User: The target is the carrier domain of nonribosomal peptide synthetase 4 from Gibberella zeae: RDKDQVYNKLSALWKQHLDVATTDLTYDGSFFEYGGDSIIAMAMVGDARDRDLPLTVADIFKNPSFGTLLNCLRDKS

The starting binder is this nanobody: QVQLVESGGGMVQPGGSLRLSCAASGFTDDDNDDSWVRRAPGKGPEWVSYIDHNGDVRIYADSVKGRFTISRDNAKNTLYLQMNSLKPEDTALYYCARLDLGRHYSEIYWGQGTQVTVSS

This is the structural model for those sequences.
């Protein structure tokens, strides 16, 4: 089953860095409601860079929901 | 060898001001994003402020917004935190943290901390 590489990378980062179970990840879920802060954002950005995902901390703060952040990253690729 | 060294802490009365510095050395690129984090006695870490590598994005925790100002001087490789209108609740060990987007691995580096004590 084909999956969007941007979706797969972002969802993996969110599950790795935030308190969100795989079944609880929704498009309207908020980075901050899942326990995110600037330190978690910095760690996530570092891991994203290692995976060739052009995520920035500013992107997360401007687009705190999973869906809006996903769209933001798709527009960059 | 990368290093972050905080300074500028001390004892101050409520309503006073302090300016913290974080001197960075050994970092090889200029794409470093920085934060201030504090740890009050008996409590876990609390992020305070974030600044991106060129200073365009600055973000603050609600508890310090309007009182604290983060800045950086890339020519001096130094991060600053100006703290005004200090409260006893601001008493903590203050650390700087830097995201280094290195050639092989991305990594967050921490300084040793500088103590801020606000008491009458």
């Amino acid at each position: 089953r084909d999956k969007d590489q941007v979706y797969n990378k972002l969802s993996a980062l969110w599950k790795q860095h935030l308190d969100v179970a795989t079944t609880d990840l929704t498009y309207d879920g908020s980075f901050f409601e899942y326990g995110g802060d600037s330190i978690i954002a910095m760690a996530m950005v570092g891991d994203a860079r290692d995976r060739d995902l052009p995520l920035t901390v500013a992107d997360i703060f401007k687009n705190p929901s999973f869906g809006t952040l996903l769209n933001c990253l798709r527009d960059k690729s | 060898q990368v290093q972050l060294v905080e300074s500028g802490g001390g004892m101050v009365q409520p309503g006073g001001s302090l300016r913290l510095s974080c001197a960075a050395s050994g970092f090889t690129d200029d794409d470093n994003d920085d934060s201030w984090v504090r740890r009050a006695p008996g409590k876990g870490p609390e992020w305070v402020s974030y600044i991106d590598h060129n200073g365009d994005v600055r973000i603050y925790a609600d508890s310090v917004k309007g009182r604290f100002t983060i800045s950086r001087d890339n020519a001096k490789n130094t991060l600053y935190l100006q703290m005004n209108s200090l409260k006893p609740e601001d008493t903590a060990l203050y650390y700087c943290a830097r995201l280094d987007l290195g050639r092989h691995y991305s990594e967050i580096y921490w300084g040793q901390g500088t103590q801020v004590t606000v008491s009458s």

Advisor: Every structure and binding outcome here is predicted from a modelled interface rather than measured.

User: Binder Y105 grazes target D50, S106 hydrogen-bonds to target G46 and D50, and I108 rests on target M42 and A43. Will the target be bound less tightly after Y to V at position 105, S to T at 106 and I to E at 108?

Advisor: Yes, far less tightly, by prediction. No reliable pose emerges. Putting a charge against nonpolar M42 and A43 may be costly, but the substitutions cannot be judged separately. The starting design remains the reference, the best so far on which each mutant is built.

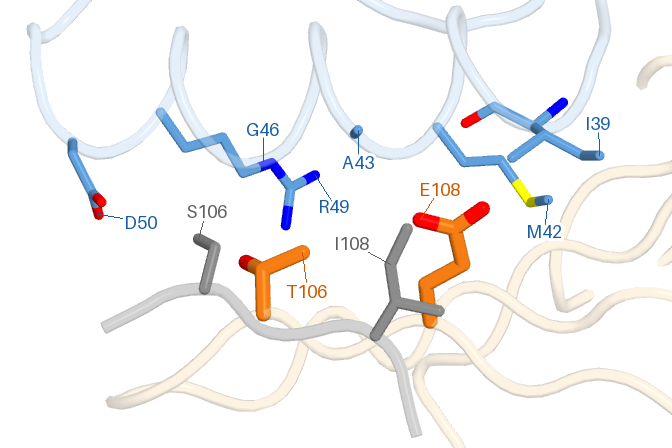
S to T at 106 and I to E at 108 near target M42, A43, G46 and D50, with old side chains gray, new ones orange and target residues blue. In every panel, a dashed line is a polar contact in that particular model; only those that persist from model to model count as bonds in the text.

User: Binder S35 brushes target S38, I39 and M42, Y50 lies against target M42 and V57, and the binder's own V57 meets target A58. I'm thinking about S to A at position 35, Y to N at 50 and V to I at 57. Worth it?

Advisor: Probably not; binding is predicted to fall sharply. The placement is uncertain, but losing the ring at 50 plausibly uncovers a hydrophobic patch.

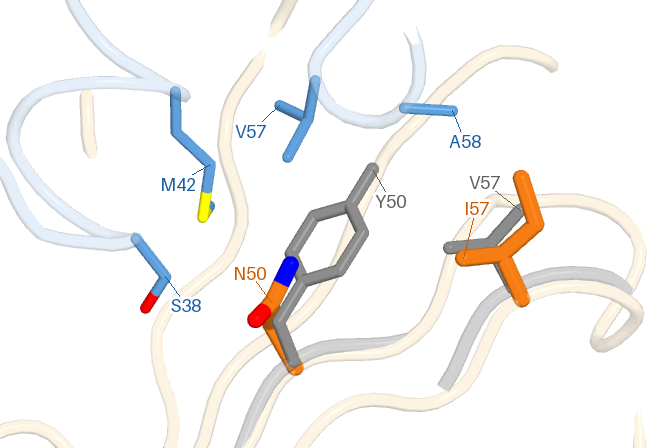
Y to N at 50 and V to I at 57, overlaid on the reference pose beside target M42, V57 and A58.

User: Binder D34 skims target M42, I59 contacts target F61, and L99 sits on target M42 and V45. Do D to L at position 34, I to F at 59 and L to I at 99 make a weaker binder?

Advisor: Yes, it is predicted to be weaker, with no dependable pose. Positions 59 and 99 stay hydrophobic, so shape may matter too.

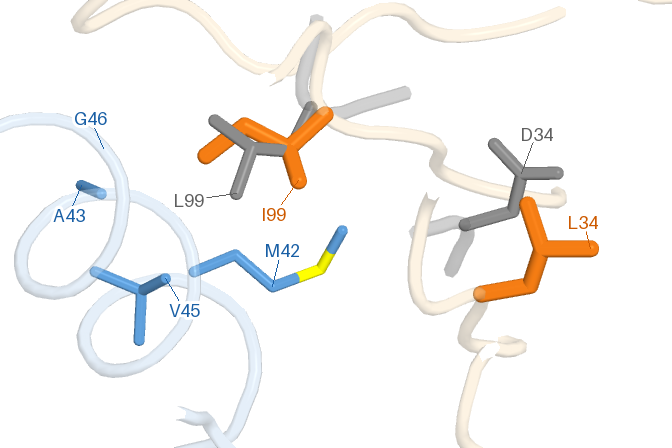
L to I at 99 and D to L at 34, near target M42 and V45.

User: If we introduce only S to Q at position 35, where serine lightly touches target S38, I39 and M42, should we expect improvement?

Advisor: No, expect a steep decline. The model cannot place this mutant with confidence. The longer side chain may not fit among its present neighbours.

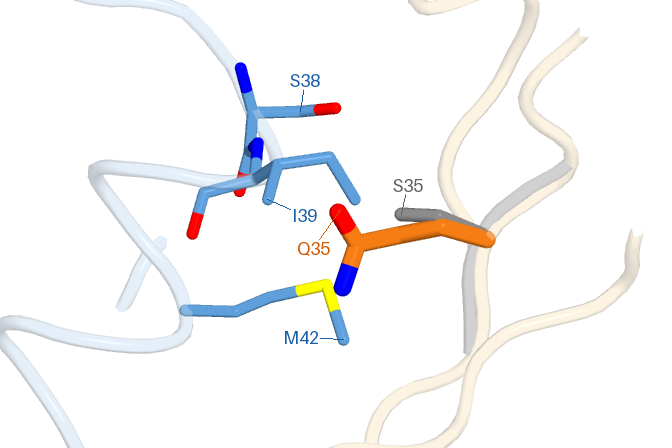
S to Q at 35, overlaid on the reference pose beside target S38, I39 and M42.

User: Will the target be bound less tightly after D to E at position 34, which just reaches target M42?

Advisor: No, about equally tightly in the prediction. E34 makes no lasting target contact, suggesting that the original touch matters little. The reference keeps D34.

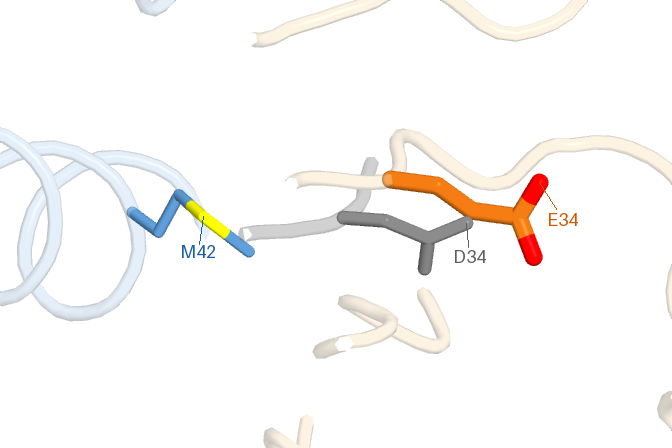
D to E at 34, near target M42.

User: Binder N32 has no stable contact with the target. Is N to S at position 32 worth it?

Advisor: Not for binding; no real change is expected. Serine does not engage the target either, which probably explains it. N32 stays.

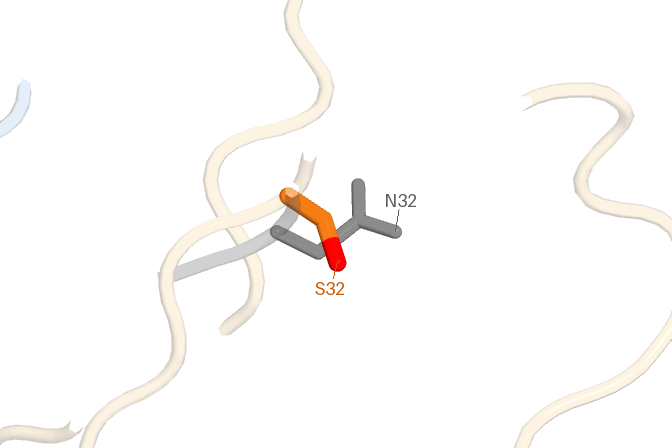
N to S at 32, with no target residue close enough to draw.

User: Binder V57 meets target A58, L101 leans on target R49, and Y105 grazes target D50. Do V to F at position 57, L to F at 101 and Y to R at 105 weaken the binder?

Advisor: No, it is predicted to be stronger, and this mutant becomes the reference. F57 spans target A58, F61 and K62, while F101 covers target V45 as well as R49. R105 still only grazes D50. The broader rings probably bury more surface, including the nonpolar stems of lysine and arginine, though no substitution can be credited alone.

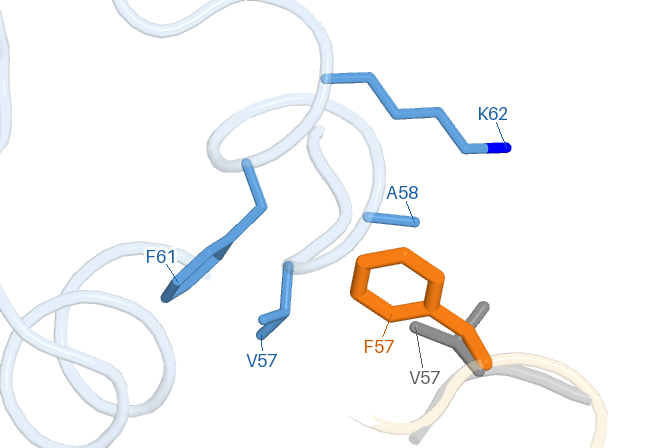
V to F at binder position 57, near target V57, A58, F61 and K62.

User: Binder Y50 covers target M42 and V57, I59 meets target F61, and I108 contacts target M42 and A43. Should we expect improvement from Y to K at position 50, I to L at 59 and I to V at 108?

Advisor: No, expect a large decline. There is no trustworthy pose, but lysine would replace a ring with a charge on a greasy surface, and valine has less reach than isoleucine.

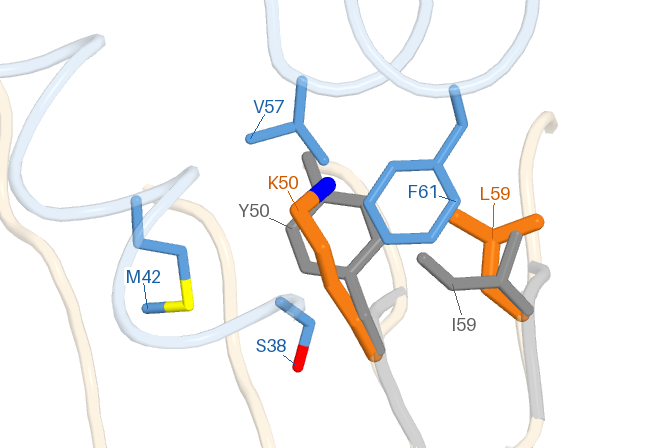
Y to K at 50 and I to L at 59, overlaid on the reference pose beside target M42, V57 and F61.

User: Binder S35 brushes target S38, I39 and M42, Y50 covers target M42 and V57, and L99 rests on target M42, V45 and G46. Will binding be looser after S to G at position 35, Y to A at 50 and L to D at 99?

Advisor: Yes, it is predicted to be much looser, without a settled pose. Stripping two large side chains from around target M42 and adding a carboxylate probably undermines the hydrophobic centre.

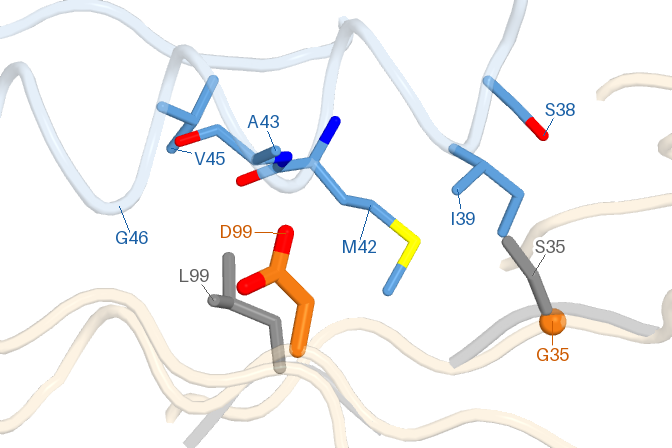
L to D at 99 and S to G at 35, overlaid on the reference pose beside target S38, M42 and V45.

User: Binder L99 contacts target M42, V45 and G46, F101 covers target V45 and R49, and R105 skims target D50. Are L to G at position 99, F to E at 101 and R to W at 105 worth it?

Advisor: Probably not; a major loss is predicted. The new contacts are unclear. Glutamate could in principle pair with target R49, but the lost packing around target V45 likely matters more.

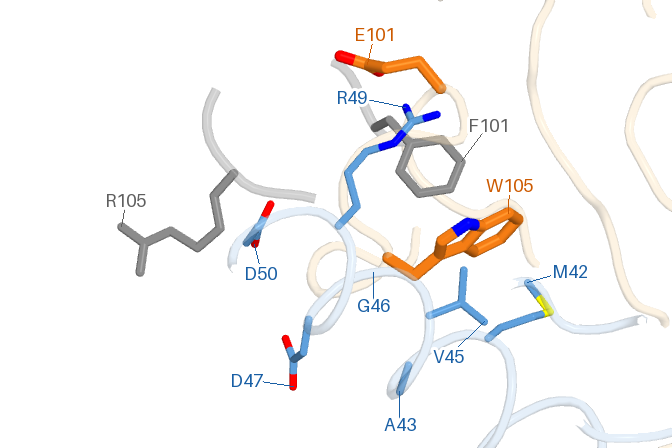
R to W at 105 and F to E at 101, overlaid on the reference pose beside target V45, R49 and D50.

User: Binder D34 now has no persistent contact, S35 brushes target S38, I39 and M42, and Y50 covers target M42 and V57. Do D to N at position 34, S to Q at 35 and Y to F at 50 make a weaker binder?

Advisor: No, a stronger one is predicted, and all three enter the reference. Q35 hydrogen-bonds to target S38 and nestles against S38, I39 and M42. F50 keeps the tyrosine's partners, and N34 makes no steady contact. Elsewhere, binder W47 gains packing against target I39 and F61, F57 reaches target V57, and W110 loses target I39.

Since Q35 alone is predicted to be very harmful, its effect appears to depend on context. Removing the hydroxyl at 50 may make room for it, although N34 and the previously adopted substitutions also differ between those mutants.

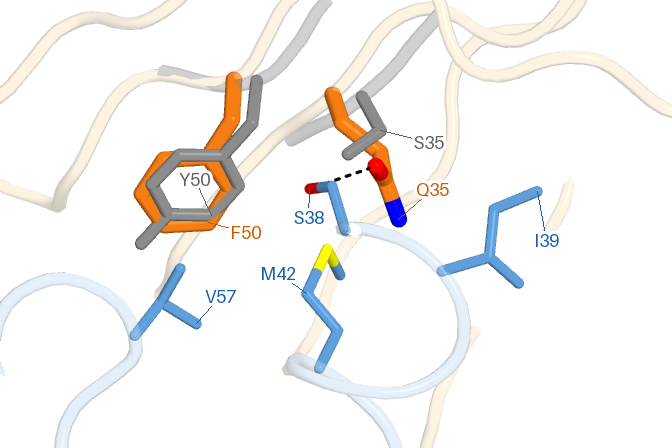
S to Q at 35 and Y to F at 50, near target S38, I39, M42 and V57.

User: Binder Q35 hydrogen-bonds to target S38, I59 meets target F61, and F101 covers target V45 and R49. Should Q to F at position 35, I to T at 59 and F to D at 101 improve the binder?

Advisor: No, expect a severe decline. No convincing pose is found. Phenylalanine cannot make glutamine's hydrogen bond, and the other substitutions probably sacrifice hydrophobic contact.

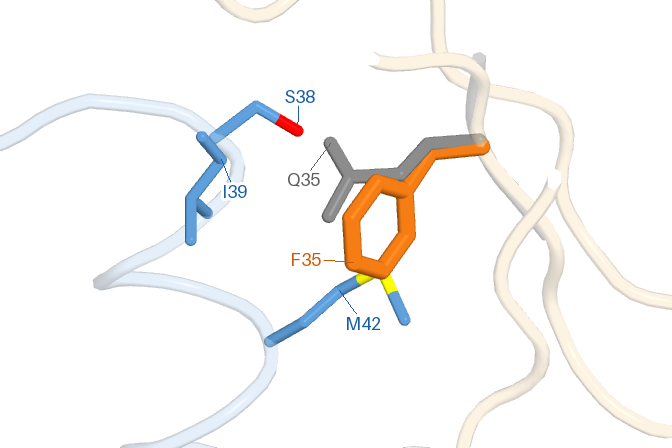
Q to F at 35, overlaid on the reference pose beside target S38, I39 and M42.

User: Binder F57 spans target V57, A58, F61 and K62, F101 covers target V45 and R49, and I108 contacts target M42 and A43. Will the target be held less tightly after F to V at position 57, F to W at 101 and I to V at 108?

Advisor: Yes, far less tightly in the model, which leaves the pose unresolved. The valines may leave gaps, and tryptophan may be too bulky.

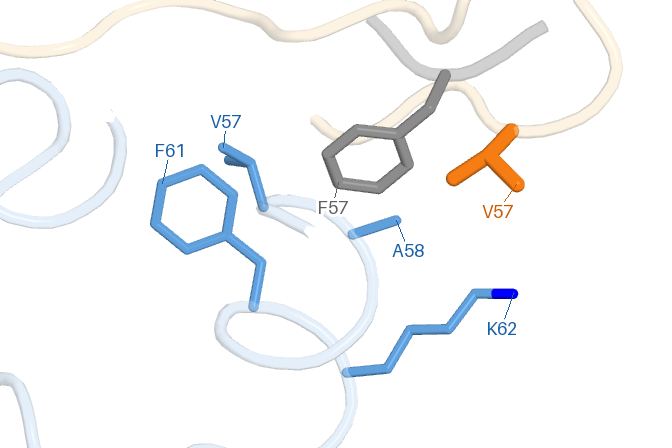
F to V at binder position 57, near target V57, A58, F61 and K62.

User: Binder R98 only skims target M42, while L99 and I108 press against it and its neighbours. Is it worth trying R to L at position 98, L to H at 99 and I to N at 108?

Advisor: Probably not; predicted binding drops steeply. The geometry is uncertain, but polar histidine and asparagine likely suit this nonpolar stretch of helix poorly.

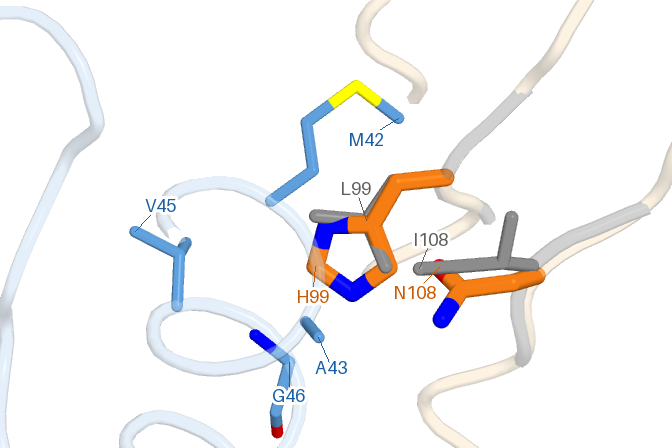
L to H at 99 and I to N at 108, overlaid on the reference pose beside target M42, A43, V45 and G46.

User: Binder D33 grazes target M42 and V57, F57 spans target V57, A58, F61 and K62, and A97 just reaches target M42. Do D to E at position 33, F to W at 57 and A to V at 97 weaken binding?

Advisor: Yes, it is computed to be much weaker. All three side chains grow, so crowding is possible, though there is no reliable pose to show it.

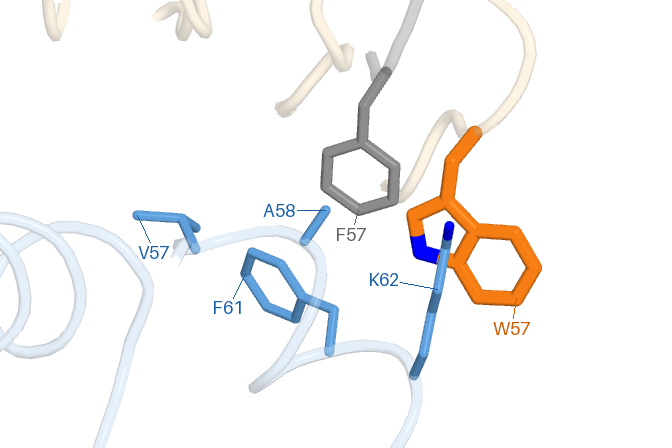
F to W at binder position 57, near target V57, A58, F61 and K62.

User: Binder D33 and F57 have those same contacts, and I59 leans on target F61. Should we expect a gain from D to M at position 33, F to L at 57 and I to E at 59?

Advisor: No, expect a large loss, with the binder's placement in doubt. Target F61 would lose an aromatic neighbour and gain a charged one, a plausible cause.

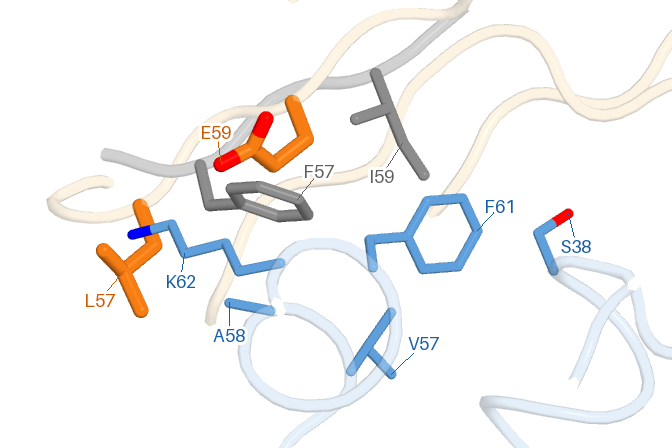
F to L at 57 and I to E at 59, near target A58, F61 and K62.

User: Binder L99 rests on target M42, V45 and G46. Will binding be less tight after L to Y at position 99 alone?

Advisor: Yes, far less tight, by prediction. No firm pose results, but this single substitution shows that the position is sensitive. Leucine lies close against the helix, where a large ring with a hydroxyl probably does not fit.

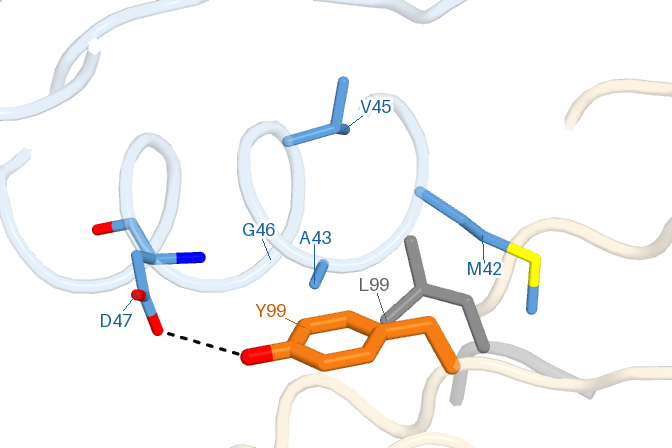
L to Y at 99, near target M42, V45 and G46.

User: Binder R58 makes no consistent target contact. I'm considering R to I at position 58. Worth it?

Advisor: Probably, yes. A gain in binding is predicted, and I58 joins the reference. It has no steady target contact either, so the contacts do not explain the gain.

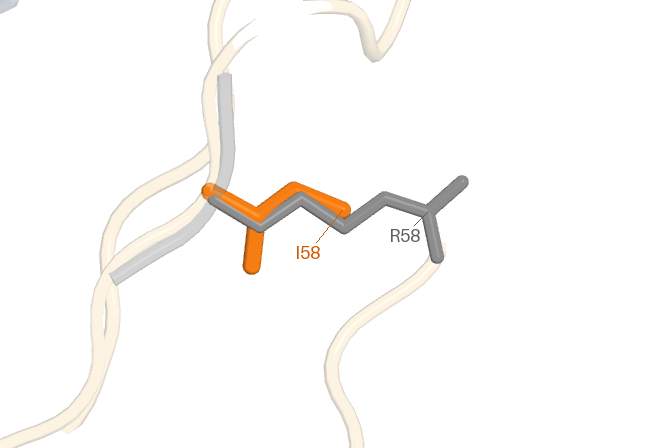
R to I at 58, with no target residue close enough to draw.

User: Binder F57 spans target V57, A58, F61 and K62, L99 contacts target M42, V45 and G46, and F101 covers target V45 and R49. Do F to E at position 57, L to F at 99 and F to L at 101 make a weaker binder?

Advisor: Yes, a much weaker one is predicted, with no clear pose. Phenylalanine may fit as poorly at 99 as tyrosine seems to, and the rings at 57 and 101 are lost too.

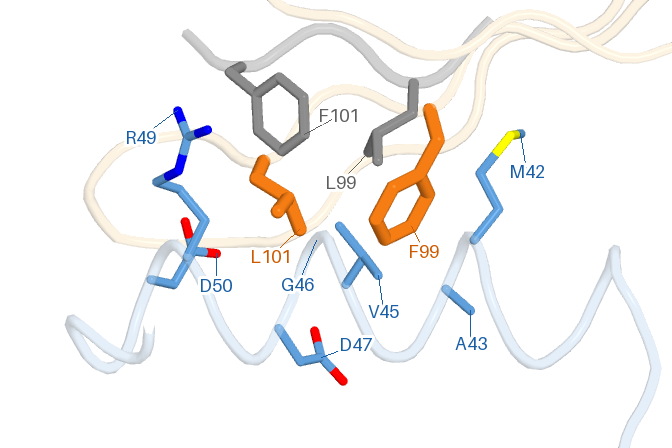
L to F at 99 and F to L at 101, overlaid on the reference pose beside target M42, V45, G46 and R49.

User: Which design comes out best?

Advisor: The reference carrying N34, Q35, F50, F57, I58, F101 and R105 has a confidently modelled interface and is predicted to bind far better than the start: QVQLVESGGGMVQPGGSLRLSCAASGFTDDDNDNQWVRRAPGKGPEWVSFIDHNGDFIIYADSVKGRFTISRDNAKNTLYLQMNSLKPEDTALYYCARLDFGRHRSEIYWGQGTQVTVSS

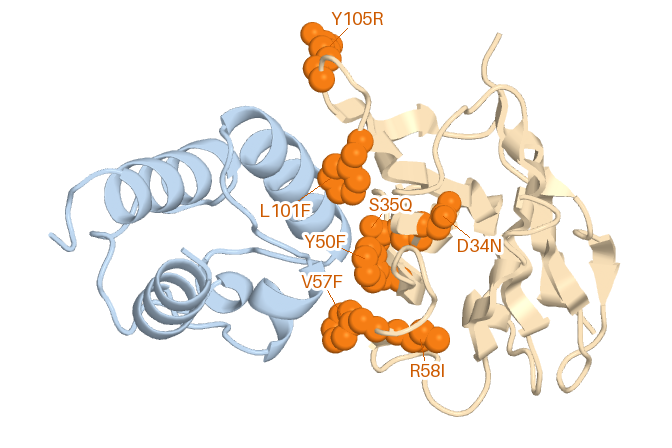
The whole final complex, with the target pale blue, the binder pale orange and side chains that differ from the start as orange spheres.

User: What does this target want from a binder?

Advisor: The predictions favor closely fitted hydrophobic cover for its helices. Binder F50, L99 and I108 surround target M42, while V37 and W47 cover target I39. W47, F57 and I59 gather around target F61, and F101 lies across target V45 and R49.

Polar partners complete the modelled site. Binder Q35 hydrogen-bonds to target S38, though it is favored only in designs that also carry N34 and F50. S106 hydrogen-bonds to target D50, and D31 forms a salt bridge with target R49.

The predictions disfavor tyrosine at binder position 99 and Q35 alone in the starting design. Less certainly, because the substitutions come in groups, they argue against charged or smaller side chains at 50, 57, 59, 99, 101 and 108, and against enlarging F57 or F101 to tryptophan.